Q: The target is endonuclease NucS from Bifidobacterium animalis subsp. lactis.

Target sequence: MRIIVADCCAEYTGRLSASLPLAKRVLLIKADNSLLIFSEIGSYKPLNWMLSPCTIKDITPQDADDDPATPTPEKIIRVQSTKTNDVLEVTLQHIYSDETHDLGTDPGLRKDGVEDHLQRYLAEQIERIGEGAKLVRREYPTAIGPVDIMAIDADGTHVAIEIKRHGGIDGVEQLTRYCELLNRDPLLAPVRGIFAAQTITPQAQVLAKDRGFDCLLLDYDDMKGTDDGALRLF

Starting minibinder: GDDDFDETADRLLDAVVKFFKKNGVDEFEAVNAIQILRDMLDEDDDEDELYYAFDYLYENYGFTADDFER

A model of the two together, with the target as the first chain:
Amino acid sequence: MRIIVADCCAEYTGRLSASLPLAKRVLLIKADNSLLIFSEIGSYKPLNWMLSPCTIKDITPQDADDDPATPTPEKIIRVQSTKTNDVLEVTLQHIYSDETHDLGTDPGLRKDGVEDHLQRYLAEQIERIGEGAKLVRREYPTAIGPVDIMAIDADGTHVAIEIKRHGGIDGVEQLTRYCELLNRDPLLAPVRGIFAAQTITPQAQVLAKDRGFDCLLLDYDDMKGTDDGALRLF
Amino acid sequence: GDDDFDETADRLLDAVVKFFKKNGVDEFEAVNAIQILRDMLDEDDDEDELYYAFDYLYENYGFTADDFER
């Protein structure tokens, strides 16, 4: 991670164009060369960014102009998209700090946007696992990480649910580990498992059955259509 | 095929630009949203890329299928 504190302005050129006026800001440049621009106040979101894949150039401008009243910036960072014509040019008028830190590997990064939507819809529509089922919570904590959904069925049995977009053997093994840990808790046990996904490979279906898990196919369009129906009334 | 998908994705991005201009969306928010949509639509292993793009646009901006077709 490269972190720069500078007086800067920015010009973004592409399908849309925009500019940031001169102000003191923080720039973050990630390992994949994506660049983010932050202000001190306002939204929690960056003011602007360039996503990977992109290339970054540090340009040291030379004072070759005939206008001595125009101060020469200390650096220009040019970010070029490799897939589009988009360019983000950040002019660093004055640099207060420019530091690079190795953050190492982050074990917390495994989210998929589809899986998050499927998890949200299933939690809102929990009776898809069985009539009378109730949500306990999303992201139920365990010693090895959170279970996607914990529920209680109509018989009062706890149900751990693992959600995938494309369900393979690895998802079934993960659900196995969760259920083994959860069944050690006498307040939760017996805990049964549901392996839920849009698609499930034949190998994963066999393994889930061998482990005593139910398989649930998730229809994204049907689940989304139920949620959108509520929004259209308002 | 893949060529038809890329053409549809490009048409979607053009429709979104028109929608953002019509509704007075801030220039940098619009630029940022277009980058997010391109990232969603560039996943080679995801057949549902268009569904996620439409879901994002609806949830954040109220963009509908009518806005794409017009």

A: Every structure here is a prediction, and every binding outcome is inferred from those structures rather than measured.

Q: What happens on mutating binder leucine 13 to tyrosine and isoleucine 36 to serine?

A: The mutant underperforms the start in silico. Neither design docks convincingly, so contacts cannot explain these changes to helices 1 and 2.

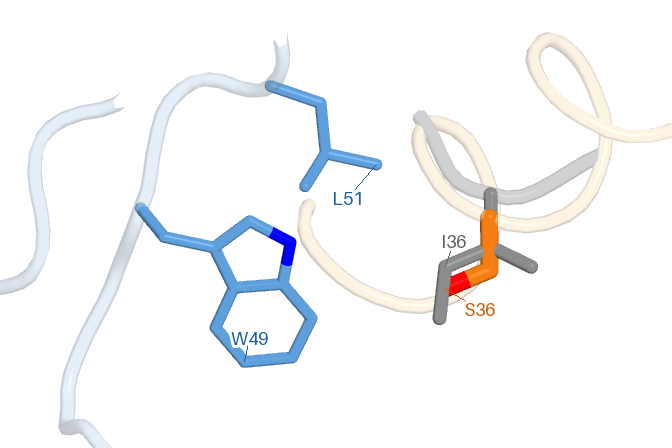
Isoleucine 36 to serine near target Trp49 and Leu51, with the old side chain gray, the new orange and target residues blue. Here and below, any dashes link polar atoms that lie close in one sampled model; the text goes by what most predictions agree on, which may be fewer bonds.

Q: And valine 17 to tyrosine, phenylalanine 28 to tyrosine, aspartate 55 to serine and glutamate 59 to methionine?

A: This set, spanning all three helices, also underperforms. Its placement remains uncertain, and the start stays the running best.

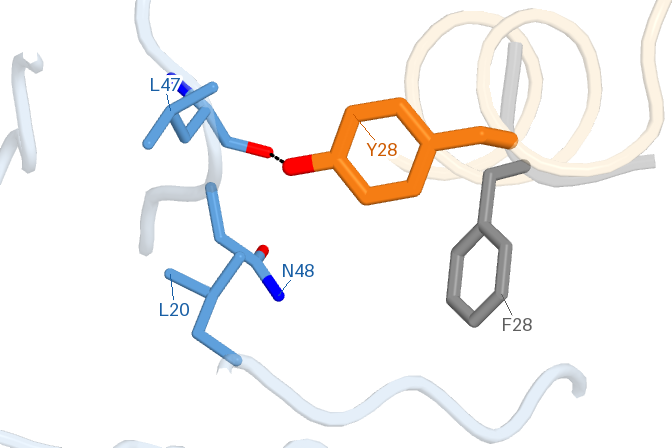
Phenylalanine 28 to tyrosine, with target Leu20, Leu47 and Asn48.

Q: What about valine 31 to tryptophan, aspartate 46 to tryptophan, aspartate 48 to tyrosine and tyrosine 52 to glutamine?

A: It underperforms the start. These changes to helix 2, helix 3 and the loop between them yield no reliable interface to interpret.

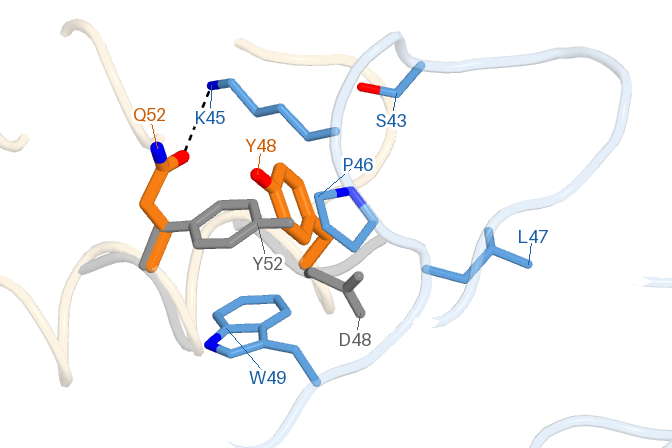
Aspartate 48 to tyrosine and tyrosine 52 to glutamine, with target Lys45, Pro46 and Trp49.

Q: How does phenylalanine 28 to methionine fare?

A: It outperforms the start by far in silico and becomes the running best. The previously unsettled binder now docks, with Met28 in helix 2 lying against target Ala18, Ser19, Leu20 and Asn48. A flexible, unbranched side chain may fit these strands better than a rigid ring.

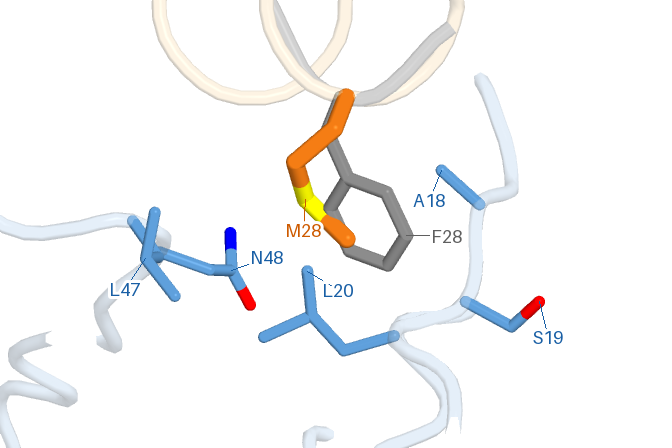
Phenylalanine 28 to methionine, with target Ala18, Ser19, Leu20 and Asn48.

Q: What do valine 17 to alanine and aspartate 44 to arginine do?

A: The pair outperforms the running best and is kept. In helix 1, Val17 touched target Leu16; Ala17 also reaches Arg15 as the binder shifts, and binder Val31 meets target Ala18. Loop position 44 makes no lasting contact either way, but neither mutation can be credited alone.

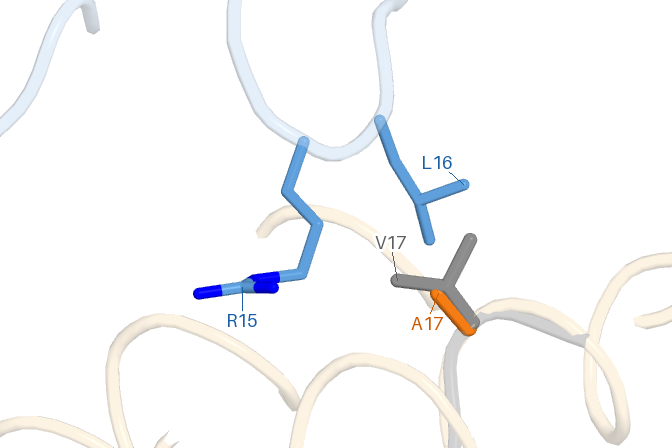
Valine 17 to alanine, with target Arg15 and Leu16.

Q: And asparagine 32 to tyrosine?

A: That underperforms badly. Asn32, in helix 2, hydrogen-bonds to the target's Leu47 backbone and Asn48 and rests against Trp49. With tyrosine, reliable docking disappears, probably because the large ring cannot reproduce the compact amide's bonding geometry.

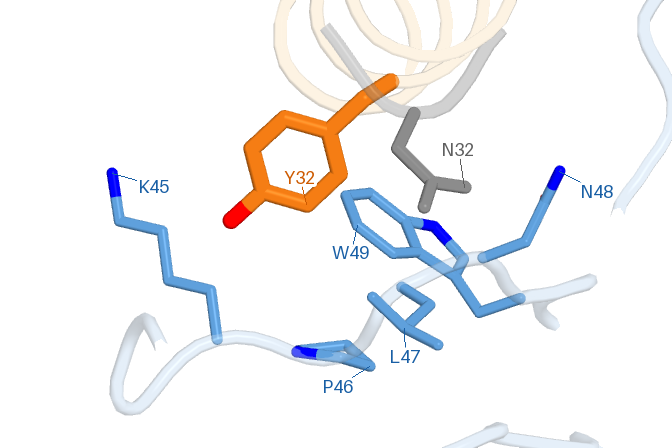
Asparagine 32 to tyrosine, with target Leu47, Asn48 and Trp49.

Q: What comes of glutamate 7 to alanine?

A: It roughly ties the running best and is not kept. Neither side chain at this helix 1 position steadily touches the target, though some helix 2 contacts rearrange.

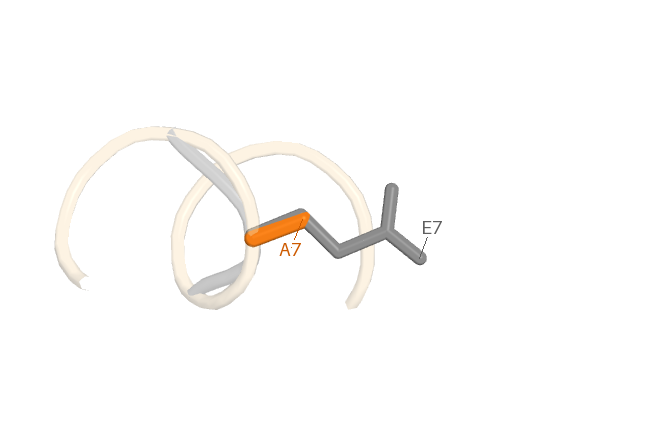
Glutamate 7 to alanine, with no target residue nearby.

Q: How about phenylalanine 5 to tyrosine, alanine 30 to glycine, aspartate 48 to serine and glutamate 49 to serine?

A: This mutant slightly outperforms the running best, and all four mutations carry forward. Position 30 only grazes target Leu16 before and after, and the others lack steady contacts. In a shifted pose, binder Phe20 gains target Leu16, while binder Ala17 and Val31 lose target Arg15 and Ala18, respectively. No clear cause emerges.

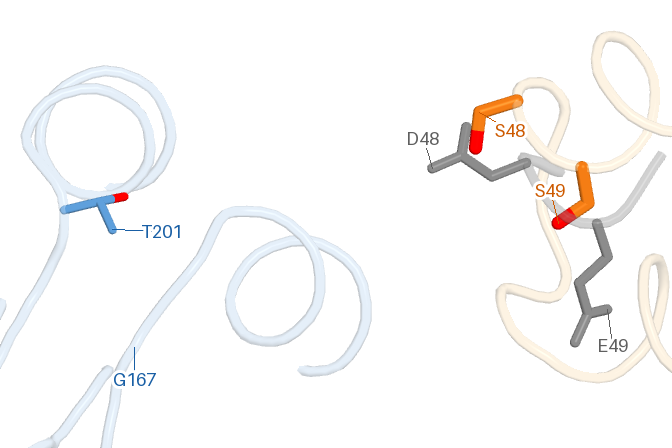
Aspartate 48 to serine and glutamate 49 to serine, with target Gly167 and Thr201.

Q: What about glycine 1 to glutamate, glutamine 35 to isoleucine, isoleucine 36 to tyrosine and arginine 38 to histidine?

A: Together they underperform severely, and the docking becomes uncertain. Gly1 had no stable contact, but Gln35 nestled against target Tyr12, Trp49 and Leu51, hydrogen-bonding to the backbone of the latter two. Binder Ile36 touched target Trp49, and binder Arg38 formed a salt bridge with target Asp86. Isoleucine's side chain cannot hydrogen-bond, and histidine is shorter than arginine and mostly neutral, so several losses may contribute.

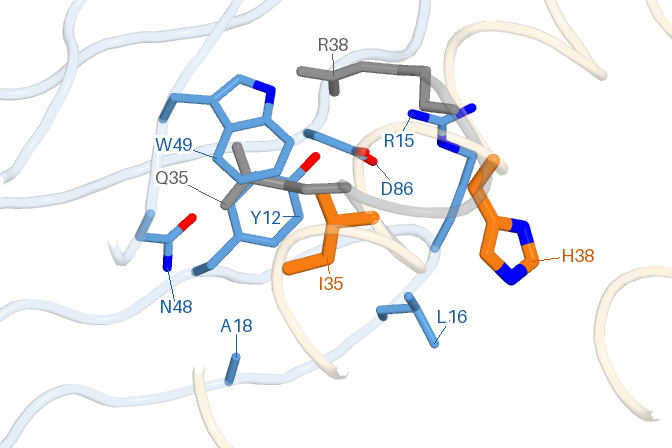
Glutamine 35 to isoleucine and arginine 38 to histidine, with target Tyr12, Trp49 and Asp86.

Q: And aspartate 26 to glutamate with asparagine 60 to glutamate?

A: The outcome is essentially unchanged, so the running best stands. Neither the loop position nor the helix 3 position engages the target. Binder Arg38 trades contact with target Thr84 for hydrogen bonds to Tyr12 and Ser81.

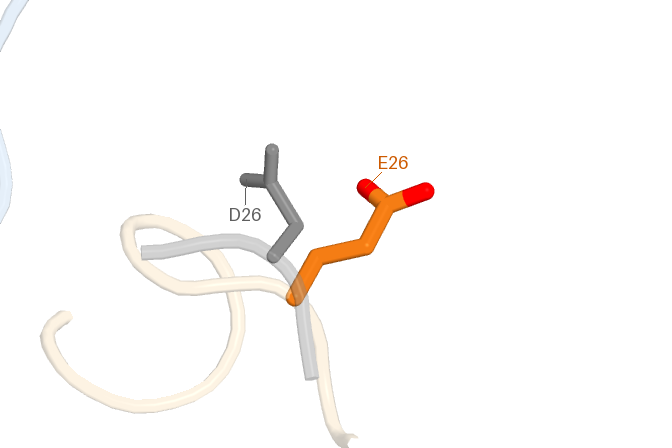
Aspartate 26 to glutamate, with no target residue nearby.

Q: What happens with methionine 28 to isoleucine, valine 31 to isoleucine, glutamine 35 to tyrosine and aspartate 42 to phenylalanine?

A: The mutant underperforms by a wide margin, with no dependable placement. All four sites lie on helix 2's contact face. Besides altering Met28 and Gln35, it enlarges Val31, which sat against target Tyr12, Leu16 and Ser17, and removes the charge that paired Asp42 with target Lys83. Crowding and lost polar bonds are both plausible causes.

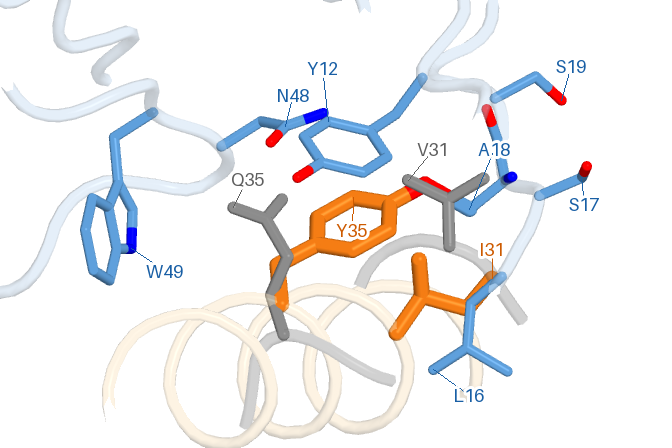
Glutamine 35 to tyrosine and valine 31 to isoleucine, with target Tyr12, Leu16 and Trp49.

Q: How does leucine 50 to isoleucine do?

A: It comes out about level and is set aside. Neither isomer holds a target contact from this spot in helix 3, although the pose moves.

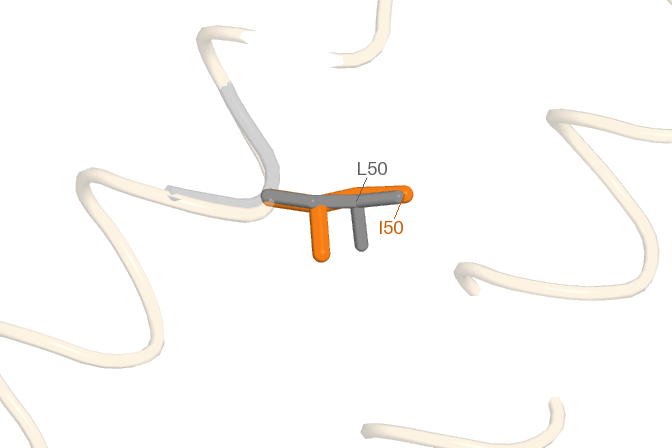
Leucine 50 to isoleucine, with no target residue nearby.

Q: And alanine 17 to valine?

A: This reversal about matches the running best, which keeps alanine. Valine touches target Arg15 as well as Leu16, while binder Phe20 and Lys21 leave Leu16. Alanine thus seems to offer no clear advantage in this background. Binder Arg38 also loses its salt bridge to target Asp86, suggesting that pairing is dispensable.

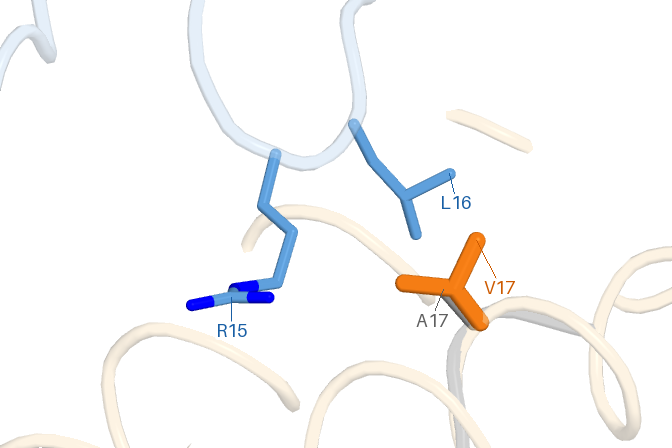
Alanine 17 to valine, with target Arg15 and Leu16.

Q: What about alanine 17 to tyrosine?

A: In silico it underperforms heavily. Tyrosine still touches target Leu16, but the binder shifts: its Phe20 and Lys21 leave Leu16, and its Glu27 leaves target Ala18. Valine sheds the same Leu16 contacts without penalty, so the likelier problem is the bulky ring forcing a poorer overall fit.

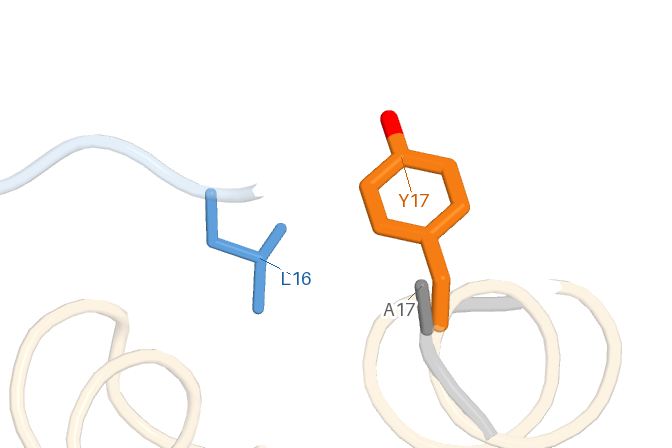
Alanine 17 to tyrosine, with target Leu16.

Q: And alanine 17 to valine together with aspartate 45 to lysine?

A: They perform on a par with the running best and are not adopted. Valine again adds target Arg15 to its Leu16 contact, and loop position 45 has no steady partner with either charge.

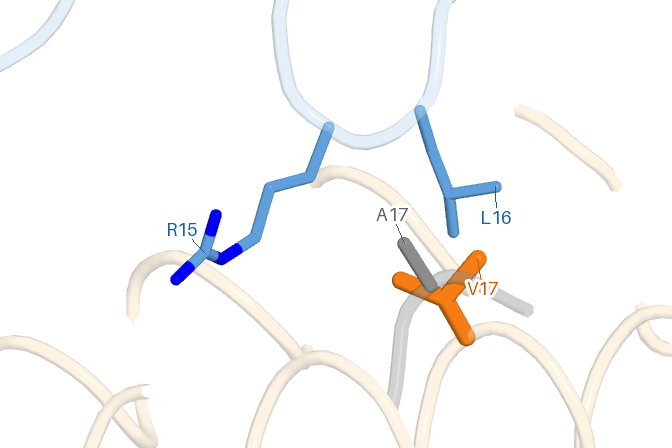
Alanine 17 to valine, with target Arg15 and Leu16.

Q: What comes of leucine 13 to aspartate, glycine 30 to leucine, valine 31 to methionine and aspartate 42 to methionine?

A: The combination greatly underperforms and no longer docks convincingly. Leu13 had leaned on target Arg15, Gly30 and Val31 lay by target Leu16, and Asp42 paired with target Lys83. Lost packing, added bulk or the missing salt bridge could each be responsible.

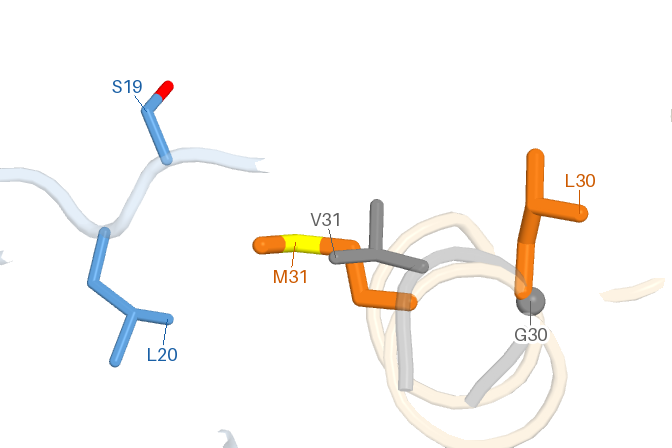
Valine 31 to methionine and glycine 30 to leucine, with target Ser19 and Leu20.

Q: Which design is best overall?

A: The one carrying Tyr5, Ala17, Met28, Gly30, Arg44, Ser48 and Ser49. It far outperforms the start in silico, though its interface is predicted with only moderate confidence.

Final sequence: GDDDYDETADRLLDAVAKFFKKNGVDEMEGVNAIQILRDMLDERDDESSLYYAFDYLYENYGFTADDFER

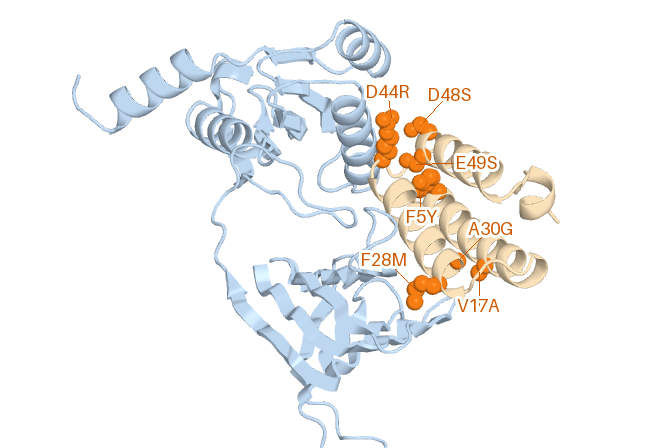
The final complex, with the target pale blue, the binder pale orange and side chains that differ from the start as orange spheres.

Q: What does this target want from a binder?

A: The predictions favor helix 2 lying against the target's strands. The clearest preferences are flexible Met28 beside target Ala18 through Leu20, and the small amide of Asn32 bonding to target Leu47 and Asn48. Compact hydrophobic Val31 and Ile36, backbone-bonding Gln35, and charged Arg38 and Asp42 extend that face, though they change only in groups, leaving their individual importance uncertain.

Helix 1 meets the target's Arg15 and Leu16 loop. Binder Asp10 and Asp14 form salt bridges with the arginine, Leu13 lies against it, and alanine or valine suits position 17. The predictions disfavor tyrosine at binder positions 17 and 32, phenylalanine at 28, and replacing several of helix 2's contact residues at once.